Engineer: The target is a bacterial VapC family toxin from a type II toxin-antitoxin system, with this sequence: MIVYLDNSALNRPFDDQKQARIWLETLALSVILQLIETGAVEAVRSPAQDLENSENPFALRQQWVDKCLRLARRAVALDATVKTRALDCERQGLKPLDALHVASAERAGVTHFLTCDDRLQRRYSGTMIVLNPVDFVLLWSEENP

The starting design is a 77-residue minibinder: MRERESSRDVIYDLRDFLIDEVLRFYDPDTPPDDPRFRFYKFIFPDGFPFDLDDPDDRNRFVSIVIKFLKQYKKEEK

Predicted structure:
């Protein structure tokens, strides 16, 4: 499994933990980060994550995301192929940054795109399985008993 | 190498954050279906301290969370 965590997943610890869904997604993120660090799952990063992170006004949240992204062992470049695919994803209804995320992940051969954004999950059409971090942990557990 | 040591800090920090959220909402009036309270009861009596430097405890954390998520999803309304 090759994974990509978008910034909605990476920022979950800073969202309202009183909401059951958000706390469960944060719990799942803790497992996913461990699986990446041990090498049980390969993580990929891209400039799209850094670009979105640079817009975060909270320095401690930016530092958190930067540290998480350092767990990724491979990075993909924002090349012409990525840019062309991102424009196509925008035309299909994805927000500009979401389009860069999925196009970059596709270019890197990501199999599982991990997001907490239900709109991205519904609107995406392409080669990857797009799923919530909770569903990914459950899926991984069935494939790695 | 040195960045790997720094990167592991996020795993510790997130686990500490999650444990603190569980302890923050521990009181007798907490709704029984709050997932933080259910997670507290799920890991009791073995408690919270997992030694991340011990490979067995790291594996136990992953296993415990997976078991909890499976049980929670089955019981989701």

Where does it sit?

Analyst: On a mostly helical surface. The binder's first helix runs from target W64 past L33 to W23, its second covers W23 and L27, and its third reaches from V31 to L138. All structures and outcomes here come from computation, with no experimental test. Each round is compared with the parent sequence, the leading design at that point.

Engineer: What does F17L/F39W/V62I do?

Analyst: It is predicted to bind far more weakly. In the parent, binder F17 touches target Q17, F39 lies against W23 and L27, and V62 meets V31 and Q34. Larger side chains at 39 and 62 might crowd the interface, but the variant cannot be placed reliably, so the cause is open.

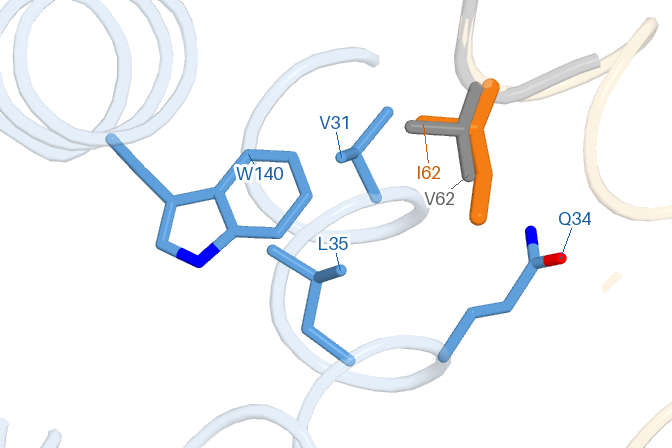
V62I near target V31, Q34, L35 and W140, with the old side chain gray, the new one orange and target residues blue. Here and below, any dashes link polar atoms that lie close in one sampled model; only those that persist from model to model count as bonds in the text.

Engineer: And F17Y/F68M?

Analyst: Predicted affinity decreases sharply, with no dependable binding mode. The variant adds a hydroxyl to the ring beside target Q17 and removes the ring resting on target W23 and L27. Either could be responsible.

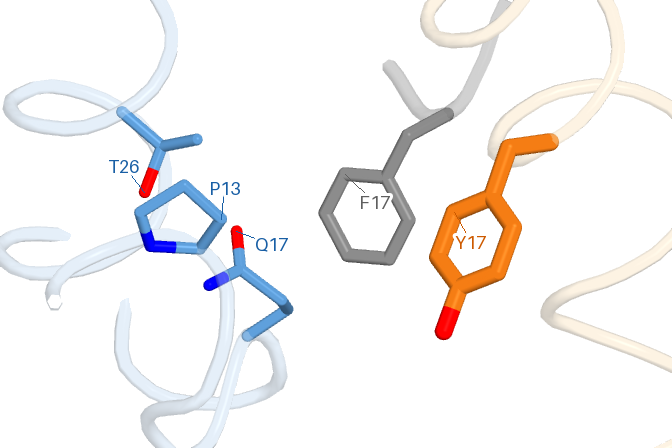
F17Y overlaid on the parent's pose, near target P13, Q17 and T26.

Engineer: What about P55E?

Analyst: The prediction is essentially unchanged. Neither proline nor glutamate at this third-helix position keeps in contact with the target.

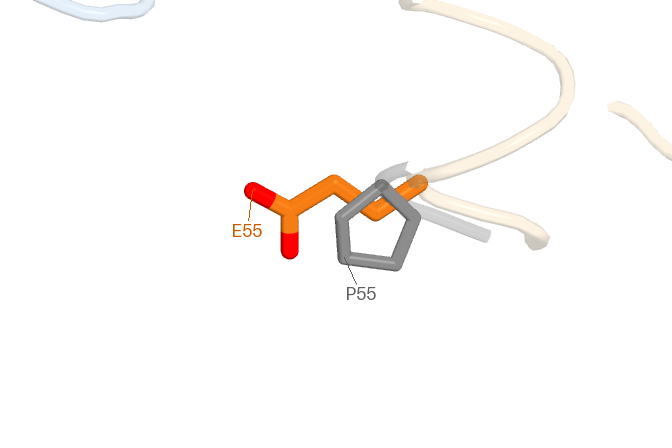
P55E, with no target residue close enough to show.

Engineer: How does S7L/F17L/L18A fare?

Analyst: It comes out far behind in the prediction, and its placement is uncertain. Binder S7 normally touches target L71, and F17 touches Q17. Alanine would remove most of the leucine that spans target W23, T26 and L27, a plausible cost, though it is not isolated here.

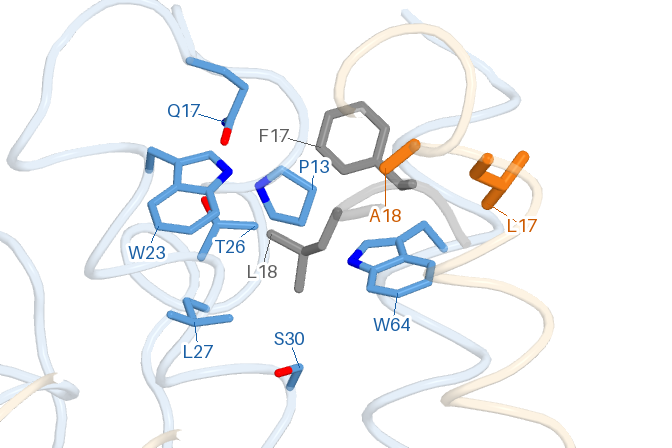
F17L/L18A overlaid on the parent's pose, near target Q17, W23, T26 and L27.

Engineer: Next is V10I/L18E/K70E.

Analyst: The calculation strongly disfavors it and yields no trustworthy complex. Binder V10, against target W64, K67 and C68, grows, while K70, beside target L138, reverses charge. Glutamate at 18 would bring a carboxylate to a largely nonpolar patch, which may be costly.

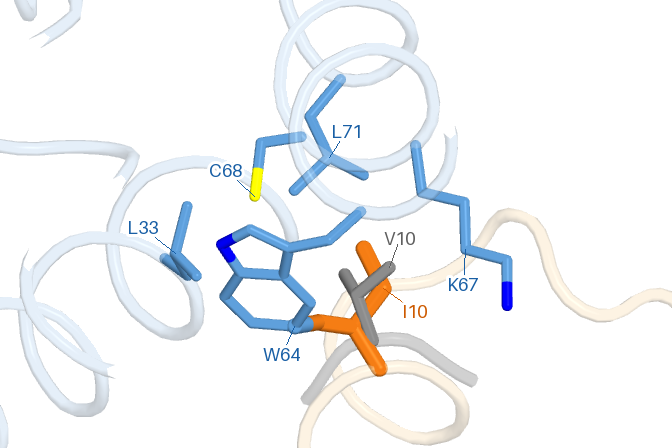
V10I near target W64, K67, C68 and L71.

Engineer: Does K70R/K73R matter?

Analyst: Predicted affinity stays about level. Both binder lysines touch target L138. R70 trades that for hydrogen bonds to target S141, including its backbone, while R73 keeps it and adds a salt bridge to D135. Such bonds may barely repay the water they displace.

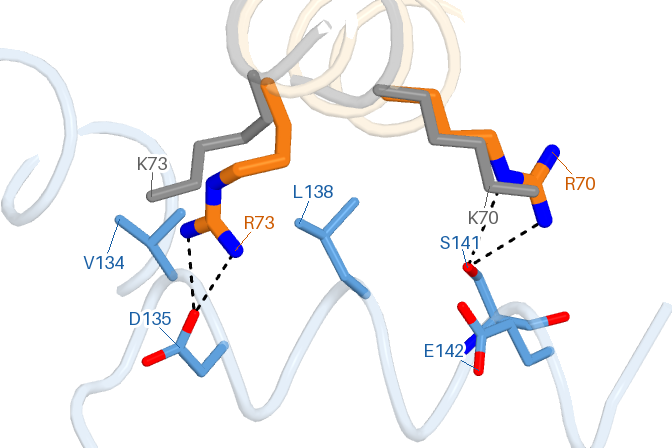
K70R/K73R near target D135, L138 and S141.

Engineer: What happens with V65I?

Analyst: The calculation has no real preference. Isoleucine, like valine, lies against target L27 and V31, so the extra carbon seems tolerated. Contacts elsewhere reshuffle: binder F17 gains target T26, for instance, while binder F61 loses S30.

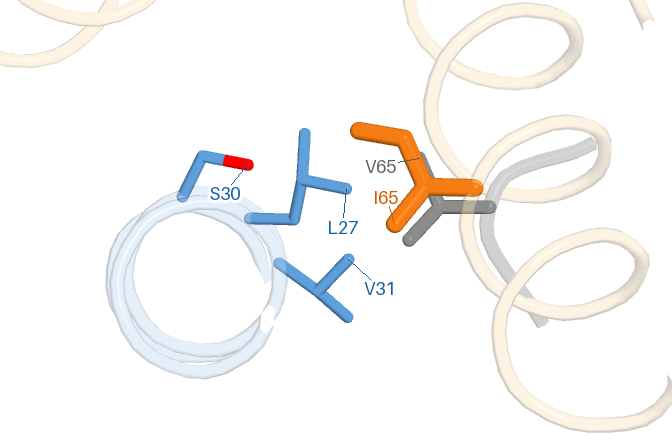
V65I near target L27, S30 and V31.

Engineer: And K73R alone?

Analyst: It comes out even in the prediction. Arginine again keeps the contact with target L138 and pairs with D135, so that salt bridge brings no evident benefit by itself.

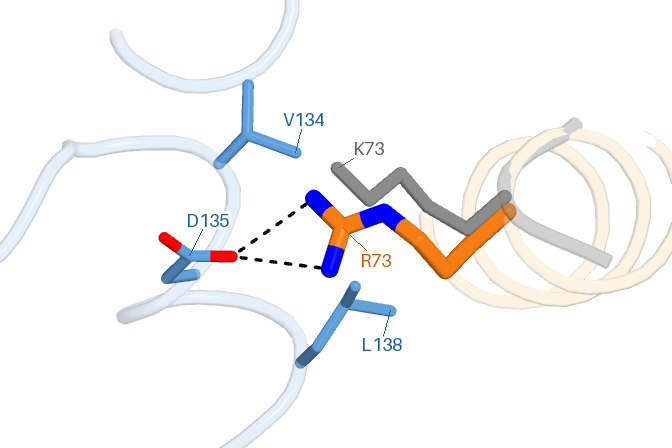
K73R near target V134, D135 and L138.

Engineer: What does D13E do?

Analyst: Expected affinity hardly moves. The binder's aspartate only grazes target W64, whereas the longer glutamate forms a salt bridge with target K67. Water may compete well for these charges. The starting design is still the parent.

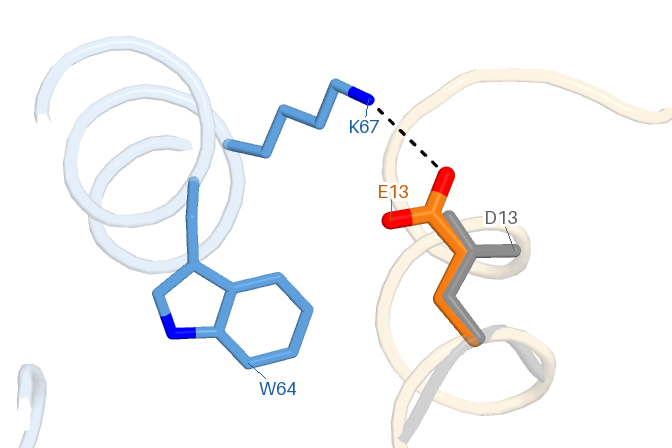
D13E near target W64 and K67.

Engineer: How about F17M/L18Y/F68E?

Analyst: It is predicted to bind much more weakly, and the binder shifts. M17 moves from target Q17 to F14 and W64. Y18 leaves target W23, T26 and L27 for Q17, and E68 merely brushes L24, giving up W23 and L27. Binder I11 and L14 lose contacts too. Uncovering the W23/L27 patch probably outweighs the new hydrogen bonds to target E37 and W64.

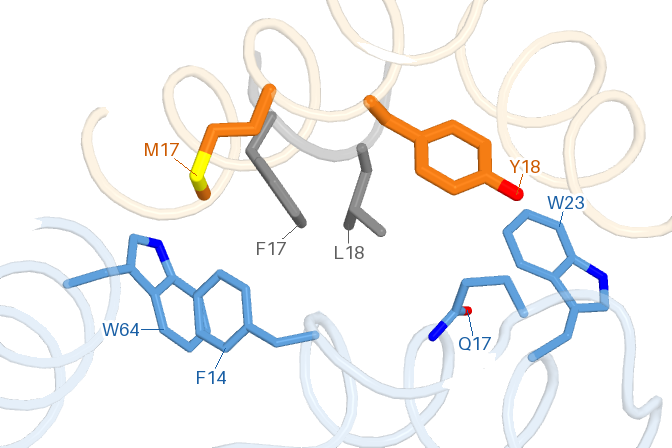
F17M/L18Y near target F14, Q17, W23 and W64, with the old binder overlaid on the new pose.

Engineer: What of S7W/I11H/L14M?

Analyst: This is expected to reduce affinity greatly, and no reliable arrangement emerges. In the parent, binder I11 meets target L33, Q34 and E37, and L14 nestles among P13, L29, S30 and W64. Polar histidine and flexible methionine may fit poorly there, or tryptophan may be too bulky beside target L71.

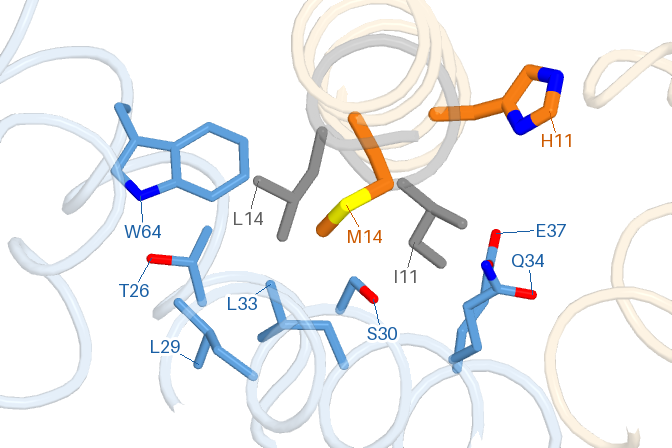
I11H/L14M near target L29, S30, L33, Q34, E37 and W64.

Engineer: Then E5L/V10P/K73R?

Analyst: Predicted affinity increases, and this becomes the parent sequence. Binder E5 has no lasting partner, but L5 reaches target L60, Q63 and W64. P10 keeps valine's contacts with target W64, K67 and C68 and adds L71; proline is often comfortable near the start of a helix. Binder M1 also settles against target P13, F14 and W64. R73 pairs with target D135 but is neutral alone, so the gain probably comes from the added nonpolar contact, though L5 and P10 cannot be separated.

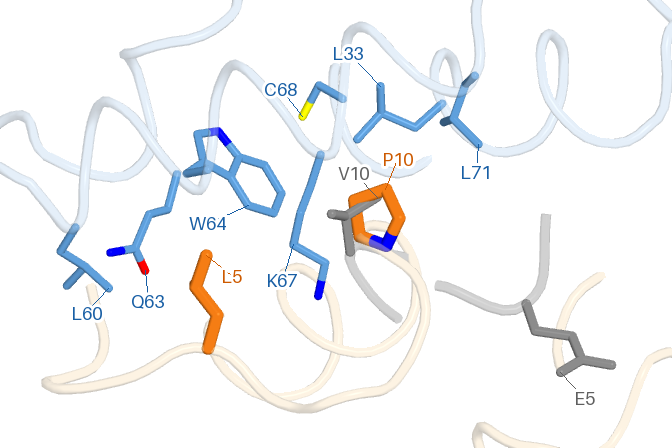
E5L/V10P near target L60, Q63, W64, K67, C68 and L71.

Engineer: What does L18T do to that parent?

Analyst: It falls far behind in the prediction, with no credible placement. This single substitution shows that position 18 matters. Leucine's size and nonpolar shape seem to suit target W23, T26 and L27, which would also fit the poor showing of variants carrying alanine, glutamate or tyrosine there.

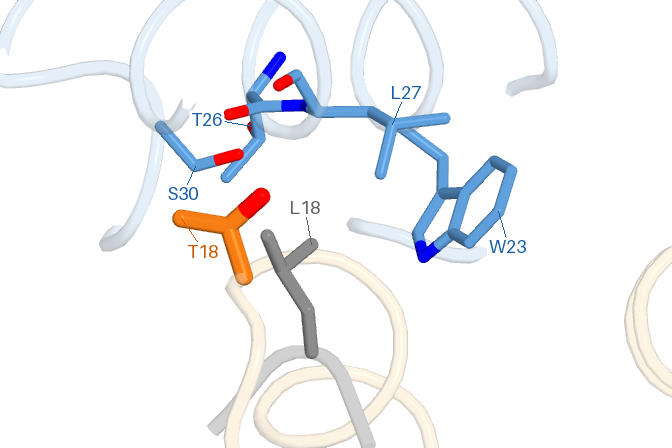
L18T overlaid on the parent's pose, near target W23, T26, L27 and S30.

Engineer: And R15M?

Analyst: The calculation favors it, so it is carried forward. The arginine has no consistent partner, while methionine lies against target Q34, perhaps because an uncharged chain is easier to bury. Other contacts shift as well: binder I11 trades target Q34 for L71, and binder D13 loses a salt bridge to K67. The gain may therefore not be purely local.

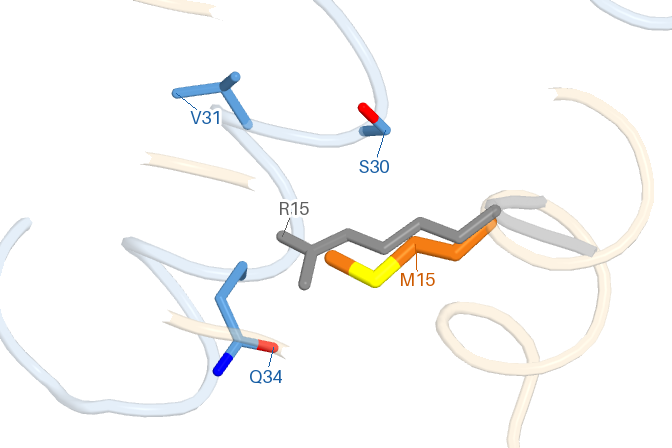
R15M near target S30, V31 and Q34.

Engineer: How does L14D/E21N/L69R compare?

Analyst: Predicted affinity drops steeply, and the binding mode is unresolved. Charges replace binder L14, among target P13, L29, S30 and W64, and binder L69, against A28 and V137. Both sites are largely nonpolar, a likely mismatch, although shortening E21 beside target W23 could contribute.

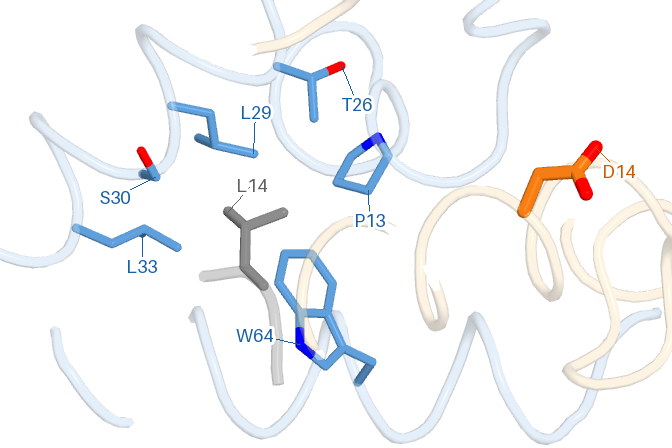
L14D overlaid on the parent's pose, near target P13, L29, S30 and W64.

Engineer: What about E3L/F25A?

Analyst: It is predicted to bind more tightly and becomes the parent sequence. Binder E3 just skims target L60, whereas L3 lies against F14 and W64, as binder M1 lets go of P13 and W64. Binder D13 regains its salt bridge to target K67. Position 25 has no persistent contact in either this variant or its parent. Leucine covering the aromatic rings is thus the likelier explanation, though it is not tried alone.

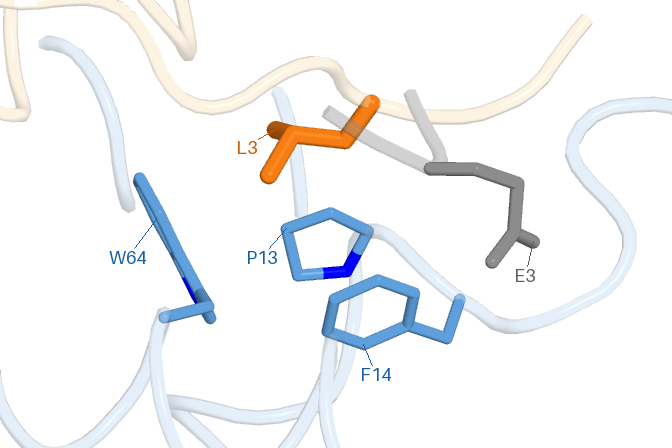
E3L near target P13, F14 and W64, with the old binder overlaid on the new pose.

Engineer: And E21R/F39Y?

Analyst: The calculation disfavors it heavily. Binder E21 lies along target Q17 and W23, contacts that arginine does not hold. Y39 keeps target W23 but swaps L27 for A20, and binder P35 loses a backbone hydrogen bond to W23. The cover around that tryptophan seems disrupted, by one substitution or both.

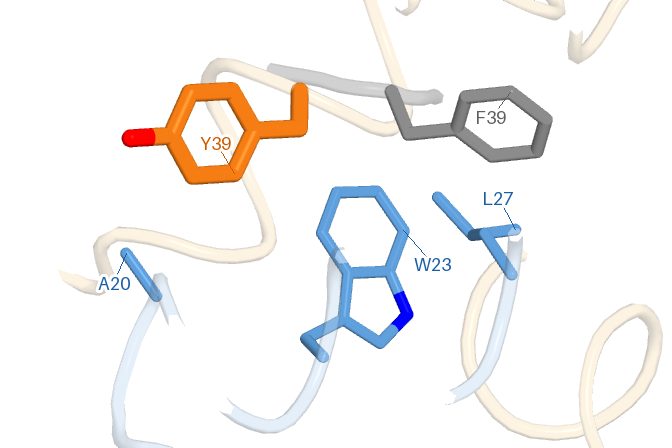
F39Y near target A20, W23 and L27.

Engineer: What does Y12H/V65I give?

Analyst: About the same predicted affinity, so the parent stays. Binder position 12 has no regular target partner with either side chain, and I65 again meets target L27 and V31 as valine does.

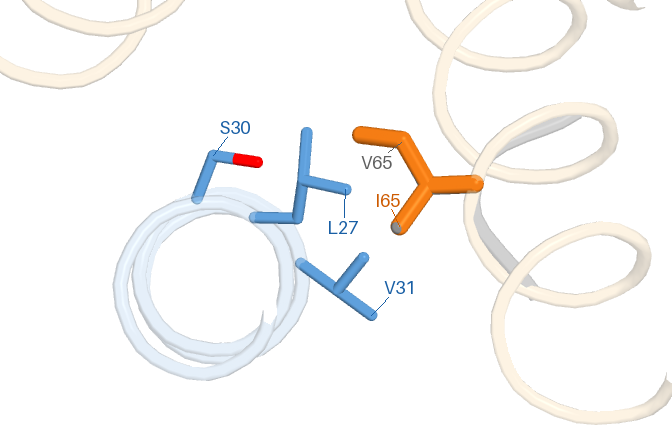
V65I near target L27, S30 and V31.

Engineer: And F17M/L18T/V22F?

Analyst: This is expected to reduce affinity severely, and the complex cannot be modelled with confidence. It alters the binder side chains touching target P13, Q17, W23, T26 and L27. L18T alone causes a large predicted loss in an earlier parent, so little can be inferred about M17 or F22.

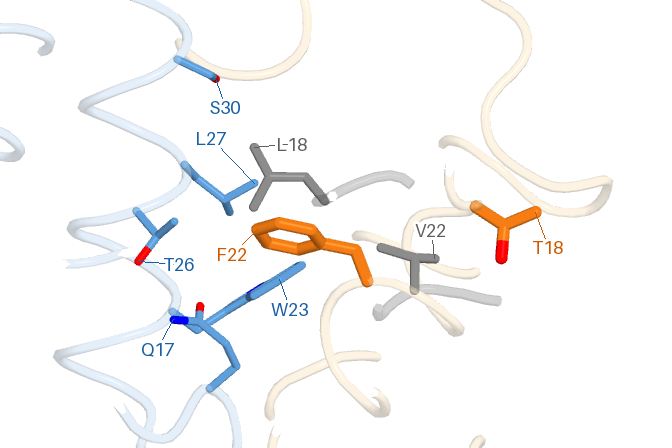
L18T/V22F overlaid on the parent's pose, near target Q17, W23, T26 and L27.

Engineer: Which design leads overall?

Analyst: E3L/E5L/V10P/R15M/F25A/K73R, which is predicted to bind far more tightly than the start, with a confidently modelled interface. Its sequence is: MRLRLSSRDPIYDLMDFLIDEVLRAYDPDTPPDDPRFRFYKFIFPDGFPFDLDDPDDRNRFVSIVIKFLKQYRKEEK

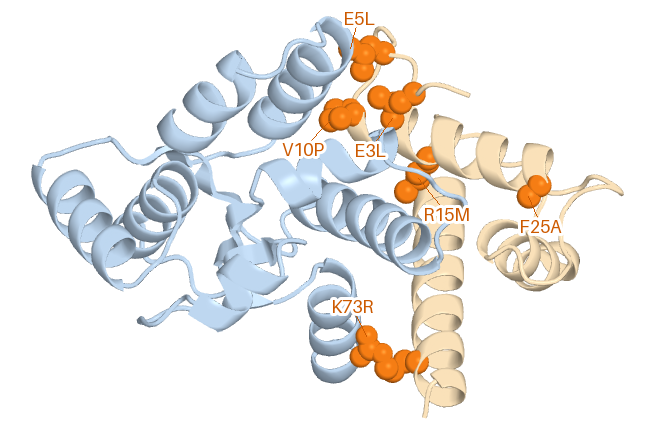
The final complex, with the target pale blue, the binder pale orange and side chains that differ from the start as orange spheres.

Engineer: So what does this target want from a binder?

Analyst: The predictions favor nonpolar cover over two areas. Around target W23 and L27, leucine at binder position 18 has the clearest support, alongside F39, F68 and valine or isoleucine at 65. Around target W64, the favored design has leucines at 3, 5 and 14 and proline at 10, with I11 against target L33. Methionine at 15 is favored over arginine, although its contact with target Q34 does not persist in the final model.

The predictions argue against shrinking position 18 or making it polar. They also caution against charges at 14, 68 and 69 and against replacing F17 or the E21/F39 pair, though that evidence comes from combined substitutions. Adding salt bridges to target K67 or D135 leaves predicted affinity about the same, while the favored rounds all bring a nonpolar side chain to the target from a position previously charged and largely idle.